Changing a nanobody paratope against a DUF4625 domain protein, one variant at a time

The target was a DUF4625 domain-containing protein from a Flavobacteriales bacterium, and the sequence used may be only one domain of it. The binder was a nanobody of 112 residues. Both chains are numbered sequentially from their first residue, so the nanobody numbers do not follow an antibody scheme.

Target sequence: MKSLKYILVALLLLAFSCKKEEVDPEFRITLKNTTPTNLQEFQENVMVTIEYQHPEGFMGFSDPDYLSLEIHDSRLTNPDFYHLQPLSPPSQTISIQGKINIEIDSPFRFGNGNSETLTYSLRIQDNKSKWSNTVTTPIITVNK

Starting nanobody sequence: EVQLVESGGGLVQAGGSLRLSCVASGIDVSTDIMAWYRQPPGNERDWVATIYGNKPASADSVKGRFTVSRDNAKNTLYLQMNSLEPEDTATYYCWDRDNDIWGQGTLVTVSS

In silico complex, binder last:
Amino acid sequence: MKSLKYILVALLLLAFSCKKEEVDPEFRITLKNTTPTNLQEFQENVMVTIEYQHPEGFMGFSDPDYLSLEIHDSRLTNPDFYHLQPLSPPSQTISIQGKINIEIDSPFRFGNGNSETLTYSLRIQDNKSKWSNTVTTPIITVNK
Amino acid sequence: EVQLVESGGGLVQAGGSLRLSCVASGIDVSTDIMAWYRQPPGNERDWVATIYGNKPASADSVKGRFTVSRDNAKNTLYLQMNSLEPEDTATYYCWDRDNDIWGQGTLVTVSS
């Protein structure tokens, strides 16, 4: 009887341990909007709005050599990296309730079909080289 | 005359590498969306890779193994094929998407 109680407690602790990642880290972003999600190639840029929070509040750099924005098109093998322009003033972009509007150049079809689908996965980097969590857009349809 | 001419195909053992070339003549393809397709024996033509400007993209079946690139000074498109598998055996075609022009193809045979 005593060993069974310890087994149940251990199982509960393991379950909580597996779920602690979900309540994690102070450097977080959330996806707020993606538009459009159905577009004609070359005609429309995709606007992605993210909300960010950071306990120490550091986001973006004036120096363009810092590529603090990662965007991964699901059709591509490798992500692309971009300079994340700070808003004026730069410290404002690191507040807990800050928003960033990211304009991605109009996608186009890579193949020969009438349409393609993709997602963008995004994360941003703080001034200590730590990455946020990743967010992923809804499915975006790119038409001929 | 306007044409795309592929070269570099041949017989290679599994695990080997080949580099295909597609030379354009009669047109300037430097600003065009260019692609590689392949047609395995007895099958339809399948997309392999596309390049626009300096942004390459490739099909899932070849990701990490094949790389498309271009040399605009030579008006040439390339396909670097690494870690070749017997399933990669096909005739490989170059396509200028903007002008809808296909090359004649180059045969790649990968033996086990």

All structures and all outcomes here were computed, and none was checked by experiment.

The site on the target combined several loops with a strand. Phe42, Phe108 and Phe110 offered aromatic surface, Glu41 and Asp80 carried negative charge, Arg75 and Arg109 carried positive charge, and Leu76, Thr77, Tyr82, Gly111 and Asn112 completed it. In the starting nanobody, Ile33 in CDR1 and Tyr52 in CDR2 packed against Phe42 and Phe108. Thr50 in CDR2 hydrogen-bonded through its side chain to the backbone of Phe110 and also packed on that residue. Framework residue Trp47 did the same and reached Gly111 too. In CDR3, Arg97 formed a salt bridge with Glu41 and hydrogen-bonded to the backbone of Arg109, although its charge sat close to the like charge of Arg109. Each variant below was compared with the running best, and its changes were kept only if it was predicted to bind better.

The first variant paired I33N in CDR1 with R97D in CDR3. It scored below the starting design. Ile33 had packed on target Phe42 and Phe108, while Arg97 had held Glu41. The model gave no dependable placement for either new side chain. A likely reason is charge, since aspartate would face Glu41 with a matching negative charge, but the polar Asn33 may have contributed as well.

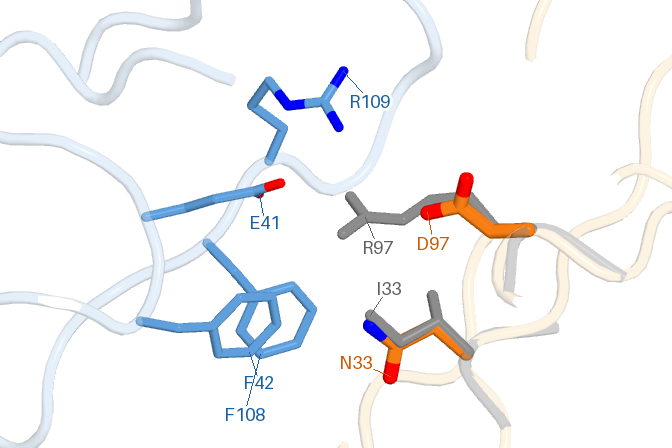
The changes R97D and I33N near target residues Glu41, Phe42, Phe108 and Arg109, with the old side chains in gray, the new ones in orange and the target in blue. Only one of the repeated predictions is pictured each time, with dashes for its possible hydrogen bonds; the text goes by what most predictions agree on, which may be fewer bonds.

Next came T50N with S58A, both in CDR2. This variant was less likely to bind, by the model. Thr50 had contacted Phe110 by packing and by a hydrogen bond, whereas Ser58 had only grazed Arg75 and Thr77. Neither replacement was placed reliably. Asparagine is larger and more polar than threonine, which may have suited the spot beside Phe110 poorly.

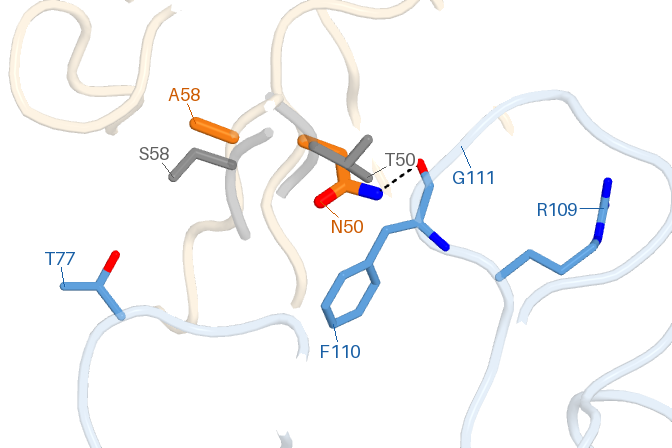
The changes T50N and S58A, shown with target residues Thr77, Arg109, Phe110 and Gly111.

The third variant joined K55Y in CDR2 to R97S in CDR3, and it too was expected to reduce affinity. Lys55 had made only slight contact with target Tyr82, so the starting design had little to lose there, while Arg97 had its salt bridge to Glu41. The new positions were uncertain. Serine is short and uncharged and could not replace that salt bridge, which probably mattered, though the pair does not separate the two effects.

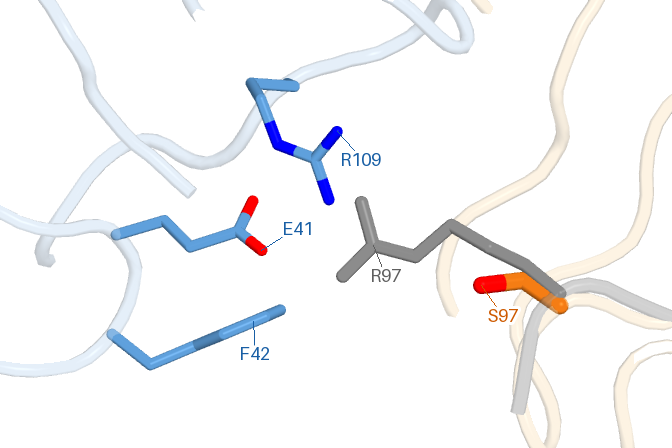
The change R97S beside target residues Glu41, Phe42 and Arg109.

K55M and S58M then put two methionines into CDR2. The result was a predicted loss. Both original residues had touched the target only lightly, Lys55 at Tyr82 and Ser58 at Arg75 and Thr77, and neither methionine had a trustworthy pose. One possible reason is that methionine removed lysine's positive charge from a region that includes Asp80.

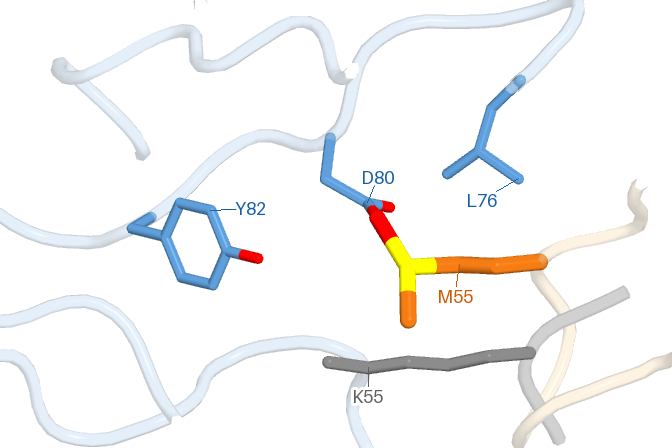
The change K55M near target residues Leu76, Asp80 and Tyr82.

In the next variant, T50S was combined with R97L. It ranked below the running best, which was still the starting design. Serine keeps the hydroxyl group of threonine, but leucine has neither the charge nor the hydrogen-bonding ability of arginine. The loss may therefore owe more to position 97, where the salt bridge to Glu41 had been. With both new side chains poorly defined, that remains an inference.

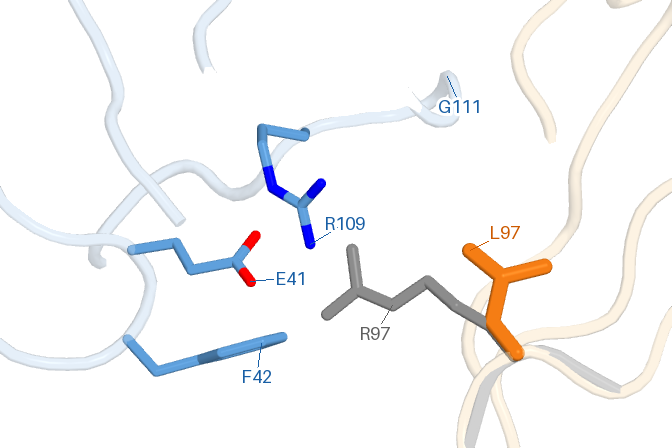
The change R97L with target residues Glu41, Phe42, Arg109 and Gly111.

T50V and R97H followed, again pairing CDR2 with CDR3, and the variant was expected to bind less well. Valine resembles threonine in shape but lacks the hydroxyl, so it could not preserve the side-chain hydrogen bond to the backbone of Phe110. Histidine is smaller than arginine and mostly uncharged at neutral pH. Either change could have contributed, and the model settled on no clear position for them.

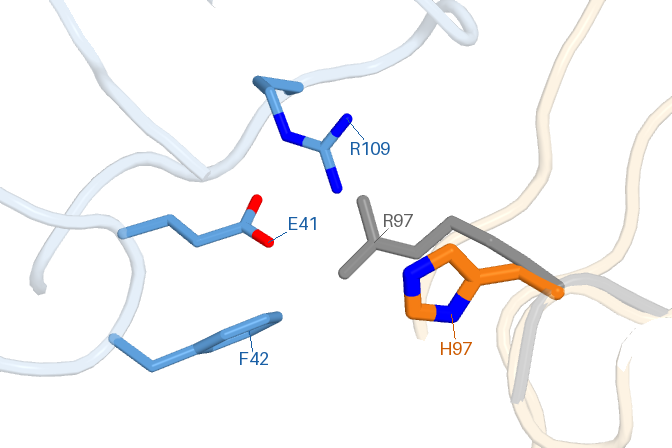
The change R97H beside target residues Glu41, Phe42 and Arg109.

The seventh variant carried K55R and S58V, both in CDR2. Here the model predicted a gain, and both changes were carried forward. Where Lys55 had only brushed Tyr82, Arg55 packed on Leu76 and formed a salt bridge with Asp80. Val58 lost the faint contacts of Ser58 and made no lasting ones of its own. The new contacts thus point to Arg55, whose larger charged group may have suited Asp80 better, but the two changes were not tested apart.

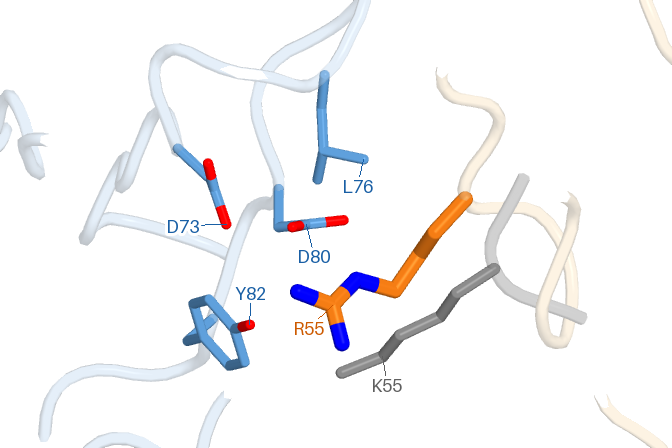
The change K55R with target residues Asp73, Leu76, Asp80 and Tyr82.

On this new running best, T50M was tried with R97Q. The predicted loss was large. Thr50 still had its hydrogen bond and packing at Phe110, and Arg97 its salt bridge to Glu41. Methionine cannot make the hydrogen bond, and glutamine, though polar, has no charge for the salt bridge. Losing both together may explain the size of the drop, although neither new side chain was placed with confidence.

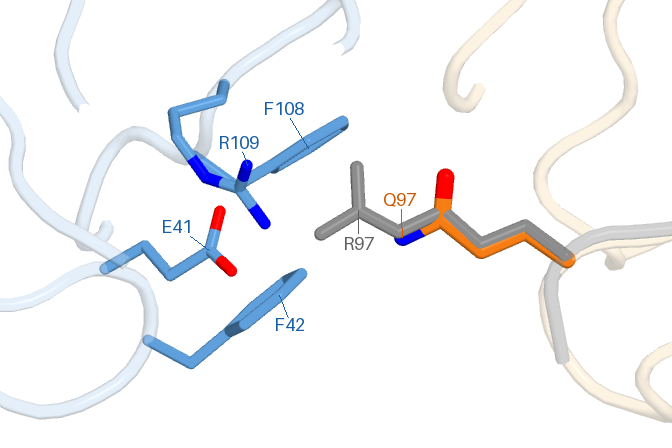
The change R97Q near target residues Glu41, Phe42, Phe108 and Arg109.

T50A and R55P came next, and this variant scored far below the running best. Arg55 had been packing on Leu76 and pairing with Asp80. Proline is uncharged and could not keep that salt bridge, while alanine lacks the hydroxyl that Thr50 used at Phe110. The pair does not show which loss weighed more, and the modelled positions were unclear.

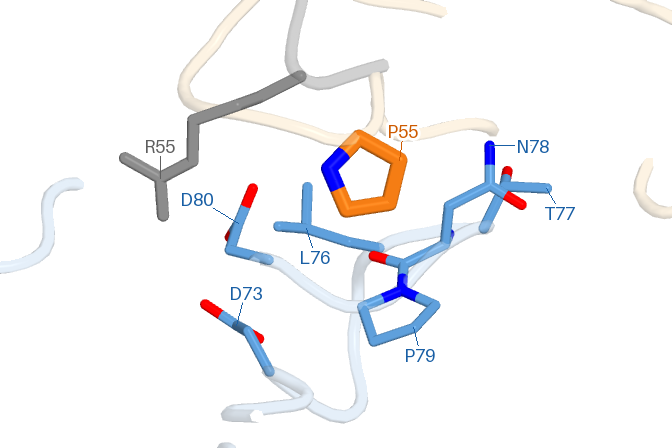
The change R55P among target residues Asp73, Leu76, Thr77, Asn78, Pro79 and Asp80.

The next variant made N54S and P56I, on either side of Arg55 in CDR2. It was predicted to enhance affinity by a wide margin, and both changes joined the running best. Pro56 had shared a backbone-to-backbone hydrogen bond with Thr77. Ile56 kept it and added a second hydrogen bond from its own backbone to Thr77. Ser54 made only a slight contact with Asp80, where Asn54 had made no steady one. Elsewhere, Arg55 gained a hydrogen bond to Tyr82, and the backbone of framework residue Arg45 gained one to Asn112. Proline's ring restricts the backbone, so removing it may have helped, but the share due to N54S is unknown.

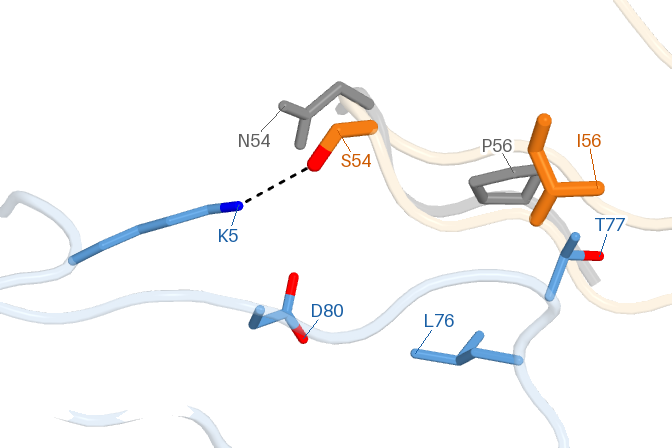
The changes P56I and N54S with target residues Lys5, Leu76, Thr77 and Asp80.

S54R was then paired with R97Y. The variant was less likely to bind, by the model. In the running best, Arg97 also packed on Phe42, besides contacting Glu41 and the backbone of Arg109. Tyr97 kept the packing on Phe42 but lost the salt bridge and the hydrogen bond, while Arg54 held no steady contact. An aromatic ring can pack, but it cannot supply the charge, which probably counted against this variant.

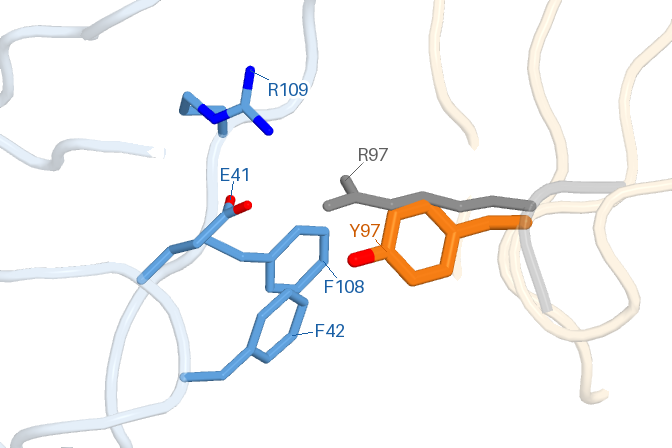
The change R97Y beside target residues Glu41, Phe42, Phe108 and Arg109.

R55H and A57W altered two CDR2 positions together, and a large loss was predicted. Arg55 had contacted Leu76, Asp80 and Tyr82, and the small Ala57 had packed on Phe110. Histidine offers less reach and usually no charge, and tryptophan is far bulkier than alanine. Size at position 57 may have been a problem, but neither residue had a clear pose and the effects cannot be divided.

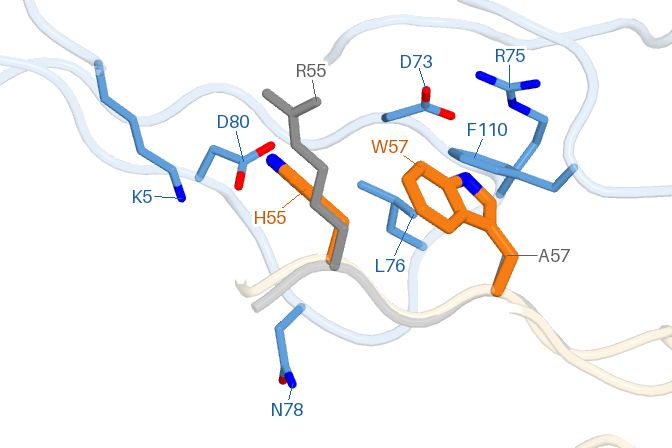
The changes A57W and R55H near target residues Lys5, Asp73, Arg75, Leu76, Asn78, Asp80 and Phe110.

T50L with R55N fared no better, scoring well below the running best. Leucine could pack but not hydrogen-bond as Thr50 had at the backbone of Phe110. Asparagine is polar but uncharged, so the salt bridge of Arg55 with Asp80 could not be kept. The likeliest common thread is the loss of these polar contacts, though the new side chains were poorly resolved.

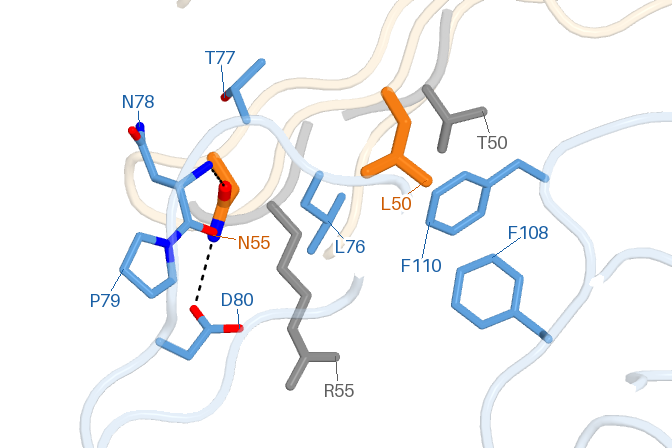
The changes R55N and T50L with target residues Leu76, Thr77, Asn78, Pro79, Asp80, Phe108 and Phe110.

T50R and R97G moved charge into CDR2 and out of CDR3. Affinity was expected to fall sharply. Glycine has no side chain with which to hold Glu41 or pack on Phe42. Arg50 is much larger than threonine, and its placement at Phe110 was uncertain. The missing side chain at position 97 offers a simple partial explanation.

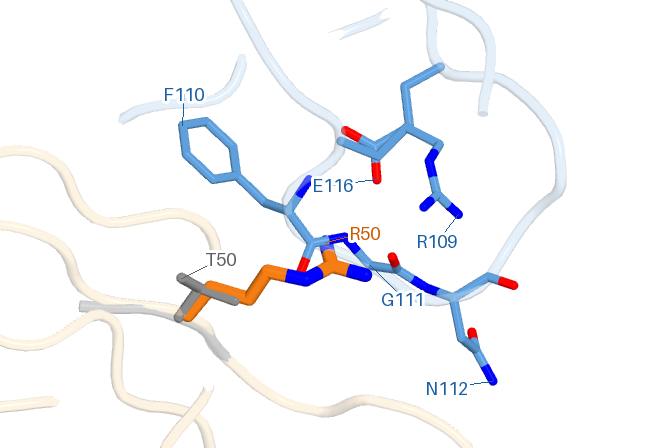
The change T50R among target residues Arg109, Phe110, Gly111, Asn112 and Glu116.

I56R and A57G again touched CDR2, and again the predicted loss was large. Arg56 lost both hydrogen bonds to Thr77 and only skimmed Leu76 and Thr77. Gly57 gave up the packing on Phe110 for faint contact with Arg75 and Leu76. Nearby, Arg55 lost its salt bridge with Asp80, and Arg45 its hydrogen bond to Asn112, while Tyr37 gained one to the backbone of Asn112. A second positive charge beside Arg55 may have disturbed that region.

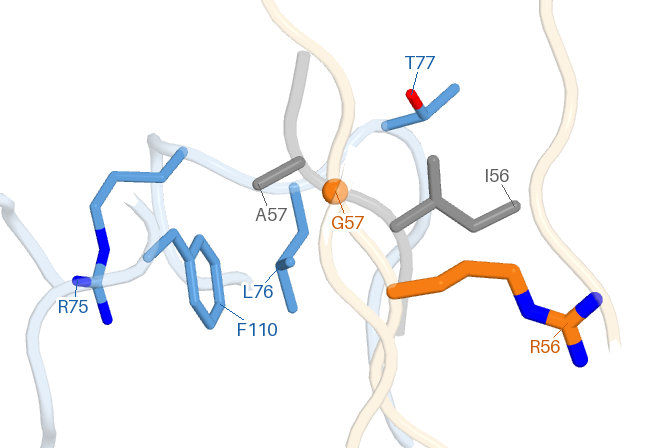
The changes I56R and A57G with target residues Arg75, Leu76, Thr77 and Phe110.

I33N returned, this time with R97N. The model predicted a large loss. Asn33 kept only a trace of the packing on Phe108, and Asn97 held no steady contact. Thr50 and Trp47 also lost their hydrogen bonds to the backbone of Phe110, although Ile56 gained packing on Thr77. Swapping a greasy and a charged residue for two neutral polar ones probably weakened both sides of the site.

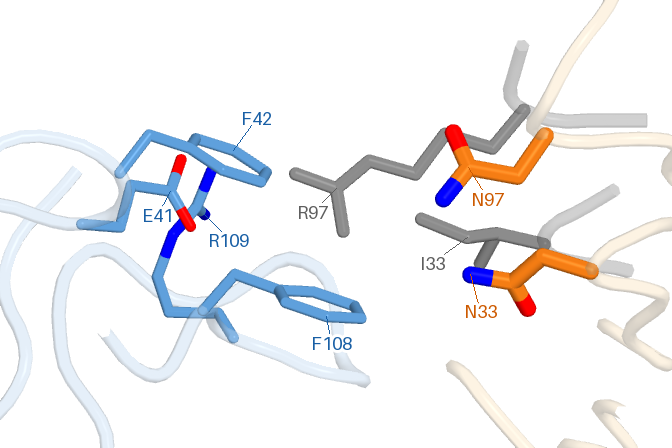
The changes R97N and I33N near target residues Glu41, Phe42, Phe108 and Arg109.

S54T with R97N scored below the running best. Thr54 touched Asp80 as lightly as Ser54 had, but Asn97 kept none of arginine's contacts with Glu41, Phe42 or the backbone of Arg109. Because contact at position 54 hardly changed, the missing charge at position 97 is the likelier cause.

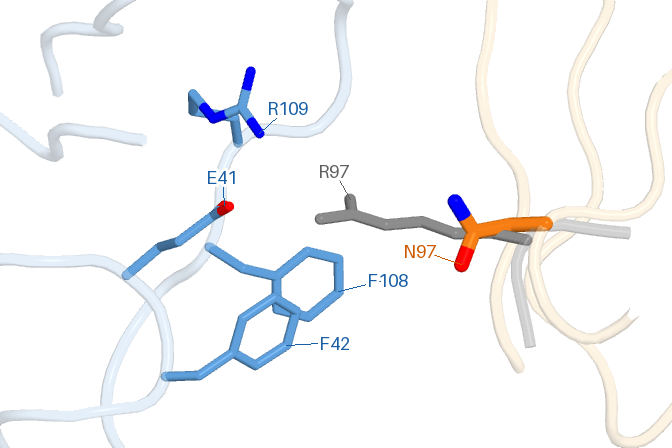
The change R97N beside target residues Glu41, Phe42, Phe108 and Arg109.

The overall best was therefore the starting nanobody with K55R, S58V, N54S and P56I. It was predicted to bind far better than the start, with moderate confidence in its modelled interface.

Best nanobody sequence: EVQLVESGGGLVQAGGSLRLSCVASGIDVSTDIMAWYRQPPGNERDWVATIYGSRIAVADSVKGRFTVSRDNAKNTLYLQMNSLEPEDTATYYCWDRDNDIWGQGTLVTVSS

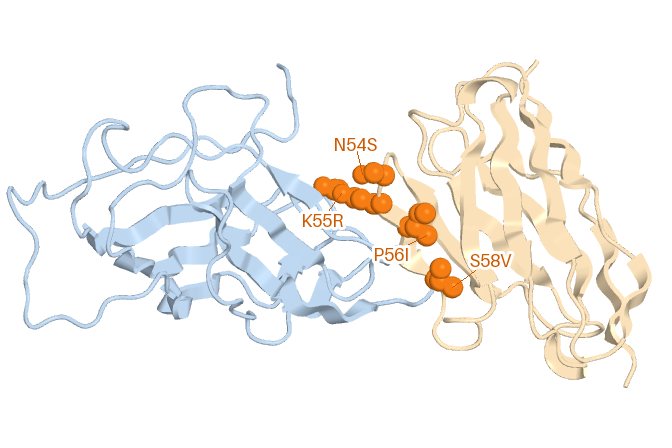
The whole modelled complex, with the target in pale blue, the nanobody in pale orange and the side chains that differ from the start as orange spheres.

For this target, the predictions favored a long, positively charged residue at each end of the interface. At position 97, arginine faced Glu41, and every replacement tried, whether acidic, polar, greasy, aromatic or absent, came with a predicted loss. At position 55, arginine faced Asp80 and came with a gain, while uncharged or mostly uncharged residues there came with losses. Between them, threonine at position 50 was favored for its small size and its hydroxyl at the backbone of Phe110. No substitute was predicted to do better, including serine, which keeps the hydroxyl but was tried only alongside a change at position 97.

Other lessons are more tentative, because every variant changed two positions. Isoleucine at position 56 was favored over proline and arginine, with its backbone hydrogen-bonded to Thr77. A small alanine at position 57 was favored over both tryptophan and glycine, and a greasy residue at position 33 over asparagine, beside Phe108. Positions 54 and 58 made little contact, so their preferences remain open. Trp47 and Tyr52 packed on the target's phenylalanines throughout the best design but were never varied. The predictions advise against giving up the charges that face Glu41 and Asp80, placing bulk at positions 50 or 57, and disturbing the backbone contact at Thr77.